# A Minibinder Against an Anaerobic Ribonucleoside-Triphosphate Reductase Activating Protein

The target is a bacterial anaerobic ribonucleoside-triphosphate reductase activating protein, or possibly one domain of it. Its binding site combines a helical stretch, bearing basic side chains and a tyrosine, with neighboring loops.

Target sequence: MRIGGLQKCSLIDYPEKLSCVIFTQGCNFRCPFCHNRELVLPEHFKETVPEEDVLTLLTKRRKYLEGVVITGGEPTEQEDLLQFMDKIKSMGYLLKLDTNGSRPHIIRALIQNGLVDYIAMDIKTSLEKYQKAIGVNFPVELIQESIDLIKGSGIQYEFRTTVVQPFCGLEDVCRISALVKNNKQYHLQAFRESPKMINRNLFQKSQVTPSEIQSWREHLELQP

Starting design, a 92-residue minibinder: DEEEVVEVLVAIIKQAAQNPTPDNVRAFERVVRRLAKAASEDDFPEEEVIEELKRRARRYEEEEEVSSEEARILDEALSRVIDEIRRRYSRR

Predicted starting complex, target first:
């Protein structure tokens, strides 16, 4: 495991559970709006946190923390992800995976081995725009496969989309909502500019406001 | 471990003050009850836990130059934690 960051205590990253958040180093996407260039671009990688230090913390805090969130770059890019999650699961923690959904074969193995209790998958935009939003050439059918796998898994889940022009607007959100077909498990996030973004030059100056996004949330709940 | 429970309680006090949305406040309330119960069951010295929470919250306010609004919410969150600790210890 290449661990690029650690949040020792989080009130919000695991729904309804006090958690530790582990940020993996390395990602197979290059989304311009990614805020974690230090986890994605090798030239920006920082010194990793030793795995033993993380496991020691989790042992010490076993009575206080309820869950662990594995996120970062893309956790499914780690060759030893299953073994690492098994160690944490064996301590008695609930495990949440944050993933871009690009590796459904790995996600399936985690589900089949009982190693994940909650999956949050980012859906970057509508499928026809996907390669522009992720900044790489990628077989988009794998995204659909991951969506279907997660929906049918029996595991708690959510799908998340960052609303960011020109990559993802209302039309795209409506198309994603039609794919997900479970609007109570589909969350919209507002775009925030950051100096740590991968490519700041590809965005429109005017972005969708939080109040407009709230209007969209209300509209989507009216759709059966 | 007393040090770990204090660190976790301080962390959730700070997080509630830094971003006091209704969802975060609701999460804070649920977690405080659970952590105060755990501290009471492990029989940590009640007054030492409370005094250490006060000391660390004061240090955060002094070192981070928090806004008047964040300081107000942080003081409220600290009081809620102390009240829950005292309530749990009195039920023993």

At the outset, the binder's first two helices meet Lys60, Arg61, Lys63 and Tyr64 in the target's helical stretch, and Cys9, Leu11, Leu18 and Glu66 in its loops. All structures and binding outcomes here are computed predictions, not measurements. Each trial makes one substitution in the current lead, the best design so far.

## Around the target's helical stretch

Trial 1 makes R34L in helix 2. Binder Arg34 hydrogen-bonds to the backbone of target Lys63 and Tyr64 and lies against target Glu66, forming a salt bridge. Judged against the current lead, the variant's predicted hold on the target is far looser. No reliable bound arrangement emerges. Leucine can supply neither the charge nor the side-chain hydrogen bonds, which probably help to position helix 2.

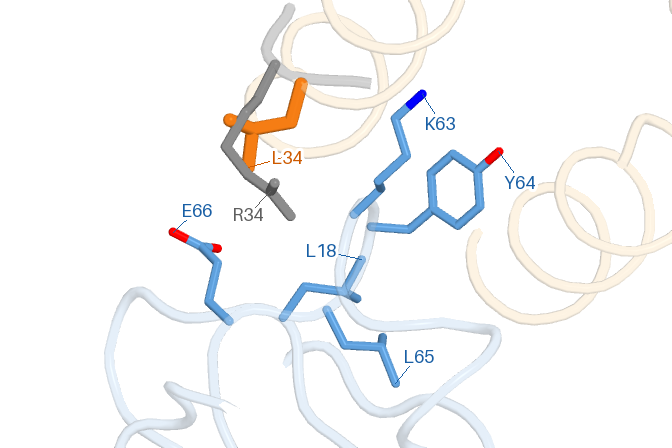
R34L beside target Leu18, Lys63, Tyr64, Leu65 and Glu66, with the old side chain gray, the new one orange and target residues blue. These views use one predicted model apiece and draw its polar contacts as dashes; the discussion ignores those that don't recur across predictions.

Trial 2 makes D42E in helix 2, lengthening an aspartate that forms a salt bridge with target Lys63. The substitution is predicted to leave complex formation essentially unaffected, and it is not kept. Glu42 hydrogen-bonds to target Tyr64 instead, so one polar contact may compensate for the other.

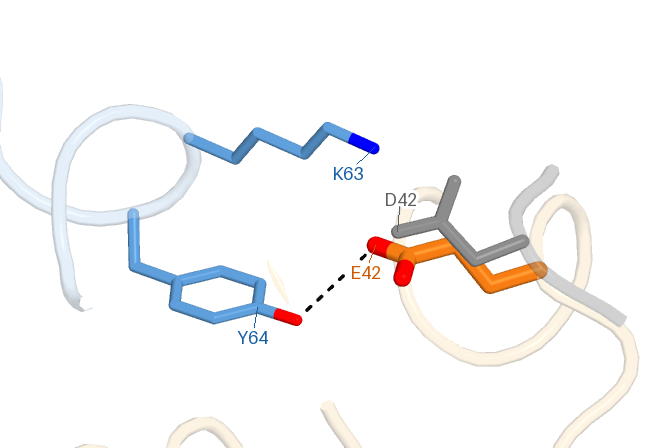
D42E with target Lys63 and Tyr64.

Trial 3 makes E7V in helix 1, where Glu7 pairs with the positive charge of target Arg61. The variant is predicted to bind much worse and cannot be placed on the target with confidence. A short, uncharged valine cannot replace the salt bridge, the likely cause of the loss.

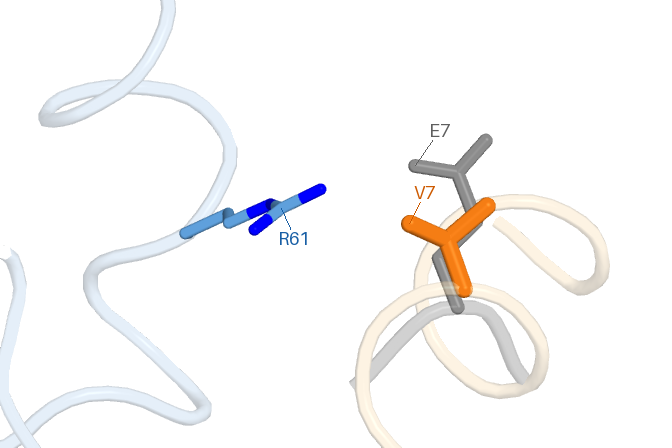
E7V with target Arg61.

Trial 4 makes L35A in helix 2, shortening a leucine that rests against target Tyr64. The computed effect is strongly unfavorable for binding. Ala35 still touches the tyrosine, but binder Asp1 and Glu4 lose their contacts with it, and binder Val31 leaves target Leu11. New contacts, including binder Val8 with the same tyrosine, do not compensate. Leucine's bulk probably helps seat the ring among its neighbors.

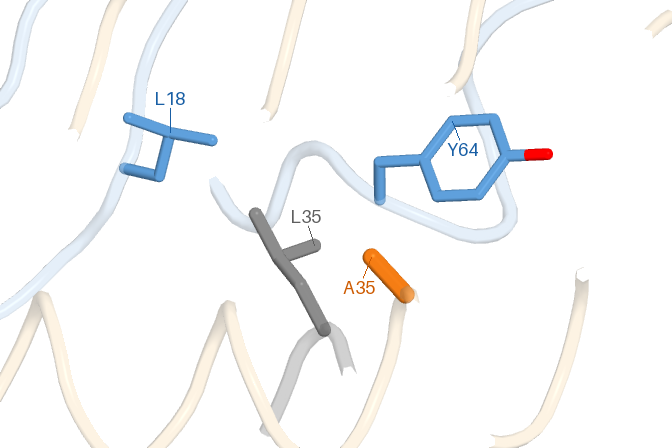
L35A with target Leu18 and Tyr64.

Trial 5 makes E4W in helix 1. Glu4 lies against target Lys60, Arg61 and Tyr64 and forms a salt bridge with the arginine. With E4W in place, modeled binding is far weaker than for the current lead. Trp4 still touches Arg61 and Tyr64, but both its own position and binder Glu7 lose their salt bridges to Arg61. Binder Val8 and Ala11 also lose contacts, and binder Arg30 approaches the like charge of target Lys17. The large, neutral ring appears to unsettle helix 1.

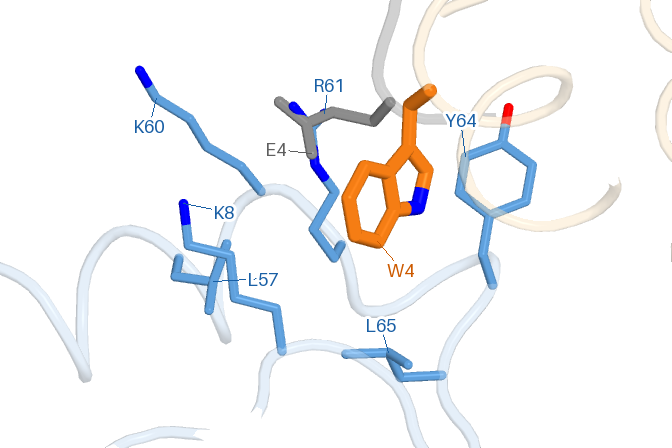
E4W with nearby target residues, including Lys60, Arg61 and Tyr64.

Trial 6 makes D1Y at the binder's N terminus, where the backbone of Asp1 hydrogen-bonds to target Tyr64. The predicted outcome is a loss of binding. Tyr1 only grazes the target tyrosine, and the hydrogen bond is gone. Removing a negative charge near this basic surface may contribute.

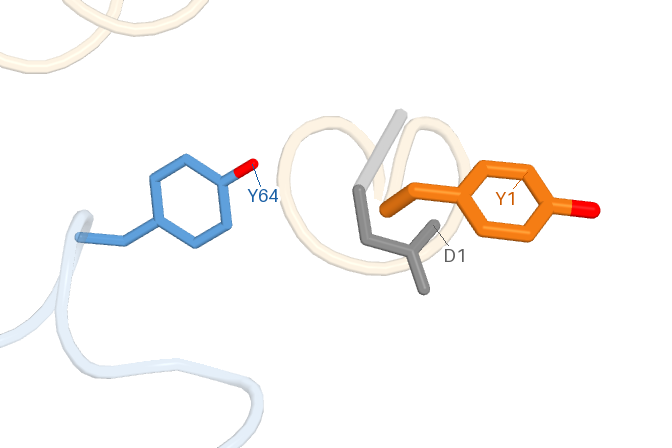
D1Y with target Tyr64.

## The loop around target Leu11

Trial 7 makes Q15T in helix 1 of the current lead, which is still the starting design. Gln15 hydrogen-bonds to the backbone of target Cys9 and Leu11. The variant's modeled hold on the target is much looser. Thr15 rests against Leu11 but makes neither bond, presumably because its hydroxyl cannot reach as far as the glutamine amide.

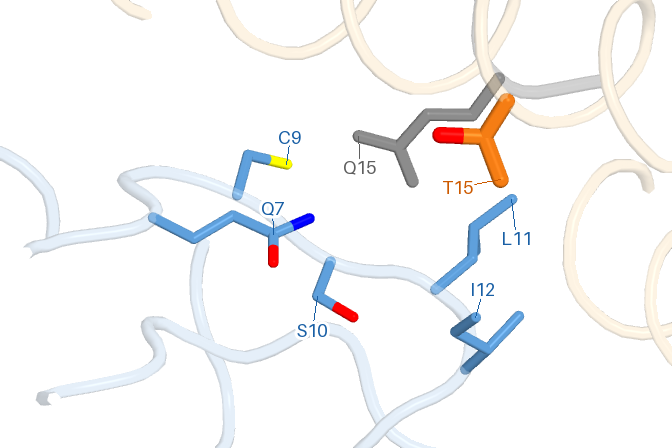
Q15T with target Gln7, Cys9, Ser10, Leu11 and Ile12.

Trial 8 makes Q15S, replacing the same backbone-bonding glutamine with a small, unbranched residue. Relative to the current lead, this is predicted to strongly disfavor complex formation. Ser15 likewise touches target Leu11 without the hydrogen bonds. Since serine and threonine fare alike, insufficient reach is a likelier explanation than threonine's branching.

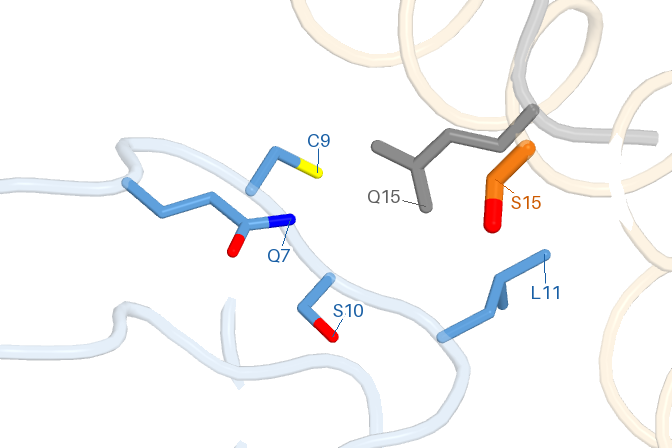
Q15S with target Gln7, Cys9, Ser10 and Leu11.

Trial 9 makes A27F in helix 2, where Ala27 just brushes target Leu11. The variant is predicted to bind better and becomes the current lead. Phe27 lies against target Leu11, Glu16 and Lys17. Elsewhere, binder Arg30 gains a salt bridge with target Glu16 and binder Gln15 meets target Ser10, while binder Val31 and Arg34 lose their respective contacts with target Leu11 and Lys63. The ring probably fills vacant space, covering the leucine and the nonpolar parts of the charged residues.

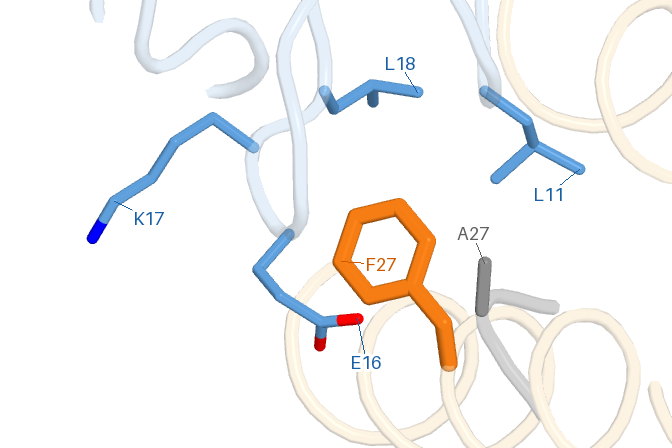
A27F with target Leu11, Glu16, Lys17 and Leu18.

Trial 10 makes N19Y in a binder loop, where Asn19 has no consistent contact with the target. The computed effect is favorable for binding, and the current lead now carries A27F+N19Y. Tyr19 settles against target Ile12, plausibly extending the interface by burying more nonpolar surface.

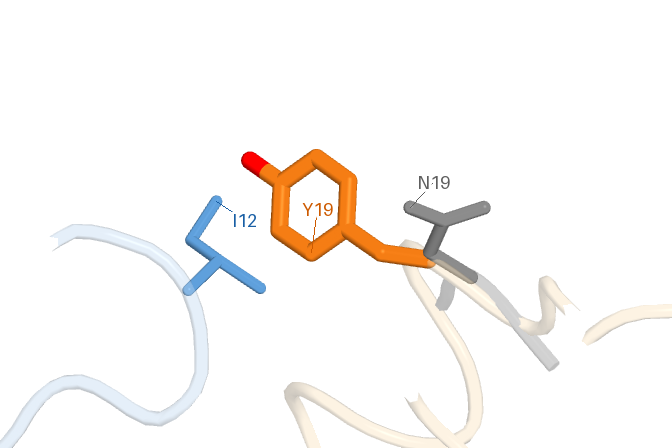
N19Y with target Ile12.

## Binder helix 1 and the N terminus

Trial 11 makes V8K in helix 1, where Val8 sits against target Cys9 and Arg61. With V8K in place, predicted binding is far weaker than for the current lead, and no dependable model of the complex results. A long, positive side chain would probably crowd this spot and repel the arginine.

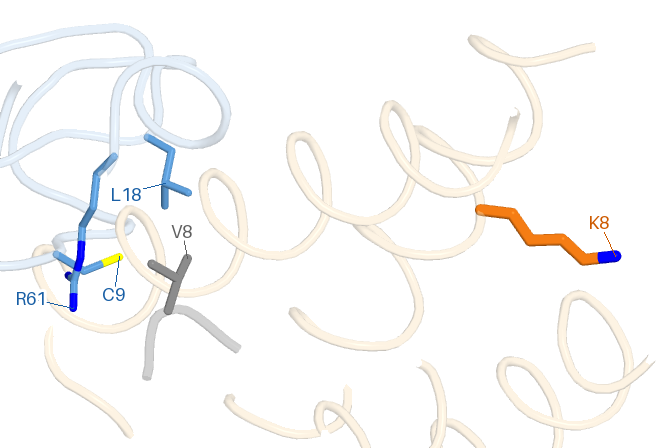
V8K, laid onto the earlier design's pose, with target Cys9, Leu18 and Arg61.

Trial 12 makes D1E; in the current lead, Asp1 only skims target Tyr64. The predicted outcome is no real change in binding, so Asp1 stays. Glu1 makes an equally faint contact. The contrast with D1Y could reflect a preference for negative charge, although the two trials start from different leads.

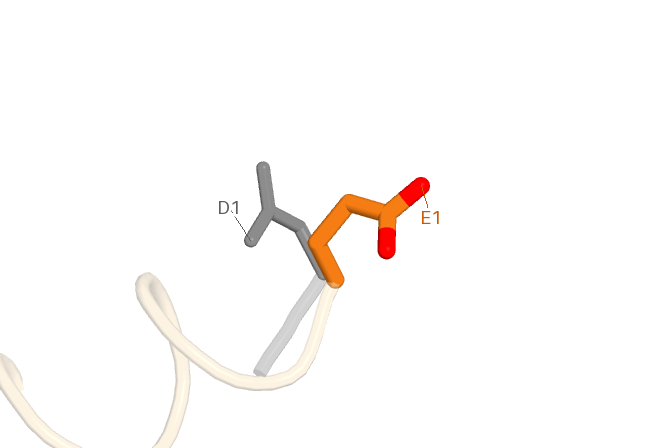
D1E, with no target residue close enough to be drawn.

## Binder helices 2 and 3

Trial 13 makes R30H in helix 2, where Arg30 forms a salt bridge with target Glu16. The variant's computed hold is neither firmer nor looser, and the current lead is unchanged. His30 has no persistent target contact, which suggests that this bridge contributes little and is not the main benefit of A27F.

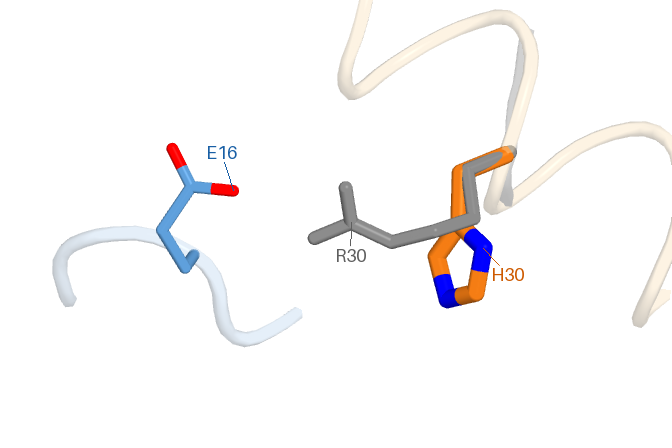
R30H with target Glu16.

Trial 14 makes F27S, removing a ring that now contacts target Leu11, Glu16, Lys17 and Leu18. Relative to the current lead, the substitution is expected to disfavor complex formation, so Phe27 stays. Ser27 reaches only Leu11, which in turn loses its contact with binder Ile12, and binder Arg30 moves its salt bridge from target Glu16 to target Glu66. The result supports the inference that broad coverage of this loop matters.

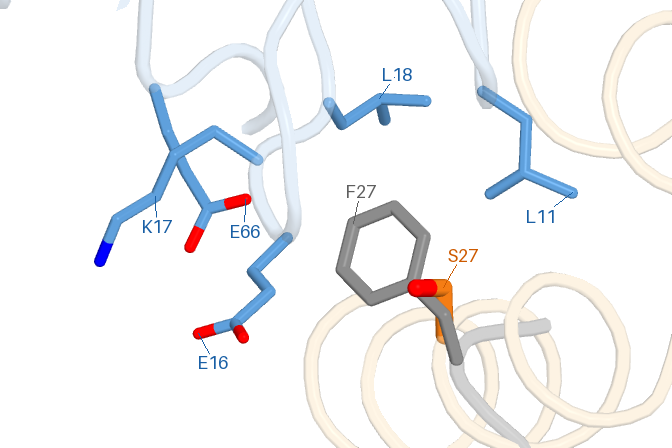
F27S with target Leu11, Glu16, Lys17, Leu18 and Glu66.

Trial 15 makes A38V in helix 2, where Ala38 has only glancing contact with target Tyr64. The variant is predicted to bind about as well and is not carried forward. Binder Val38 and Val8 both now lie against the tyrosine, and the contacts do not explain why this brings no gain.

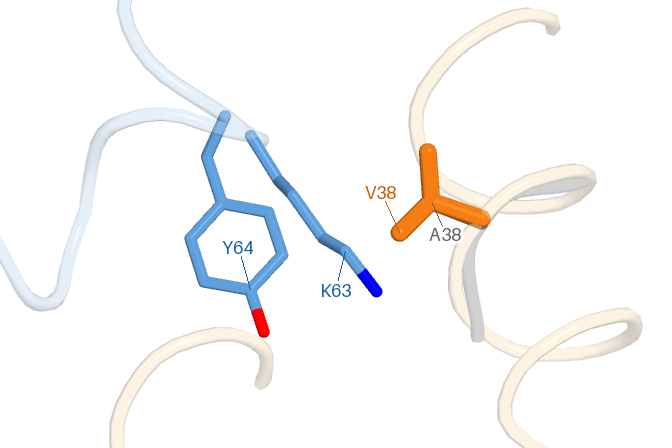
A38V with target Lys63 and Tyr64.

Trial 16 makes E62R in helix 3, reversing the charge of a residue with no regular target contact. The computed effect is neutral for binding, and the substitution is not kept. Arg62 also finds no partner, probably because it lies too far from the site.

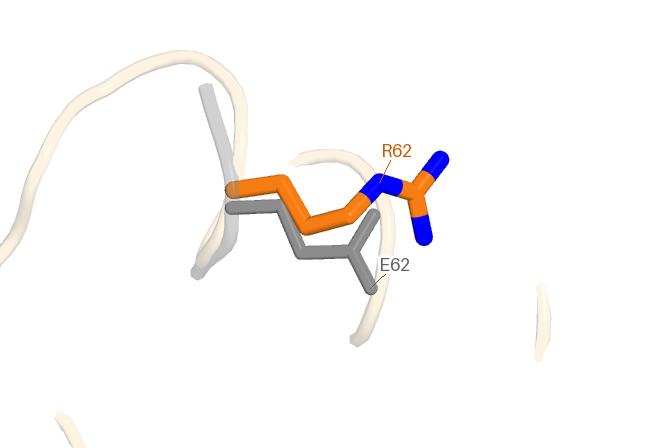
E62R, with no target residue near enough to be drawn.

## The interface as a whole

The best design is A27F+N19Y. It is predicted to bind far better than the starting design, and its interface is modeled with confidence.

Final sequence: DEEEVVEVLVAIIKQAAQYPTPDNVRFFERVVRRLAKAASEDDFPEEEVIEELKRRARRYEEEEEVSSEEARILDEALSRVIDEIRRRYSRR

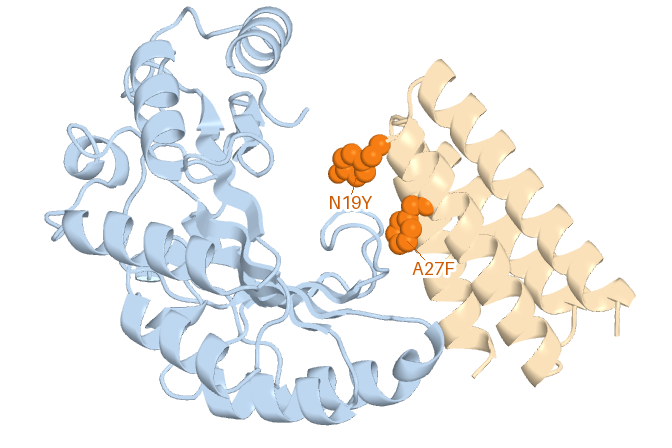
The whole final complex, with the target pale blue, the binder pale orange and the side chains from A27F+N19Y as orange spheres.

At the target's helical stretch, the predictions favor acidic residues at binder positions 4 and 7 facing Arg61, a compact nonpolar residue at 8, and a leucine at 35 against Tyr64. They also favor long polar side chains that reach the target's backbone: glutamine at 15, and arginine at 34, which also pairs with target Glu66. The predicted gains come from aromatic rings at 27, over target Leu11 and its neighbors, and at 19, against target Ile12.

Binder positions 30, 38, 42 and 62 tolerate the substitutions tried, and position 1 accepts glutamate. The predictions argue against removing the acids near target Arg61 or placing a lysine beside it, shortening the side chains at 15, 27 or 35, making 34 nonpolar, or putting a tyrosine at the N terminus.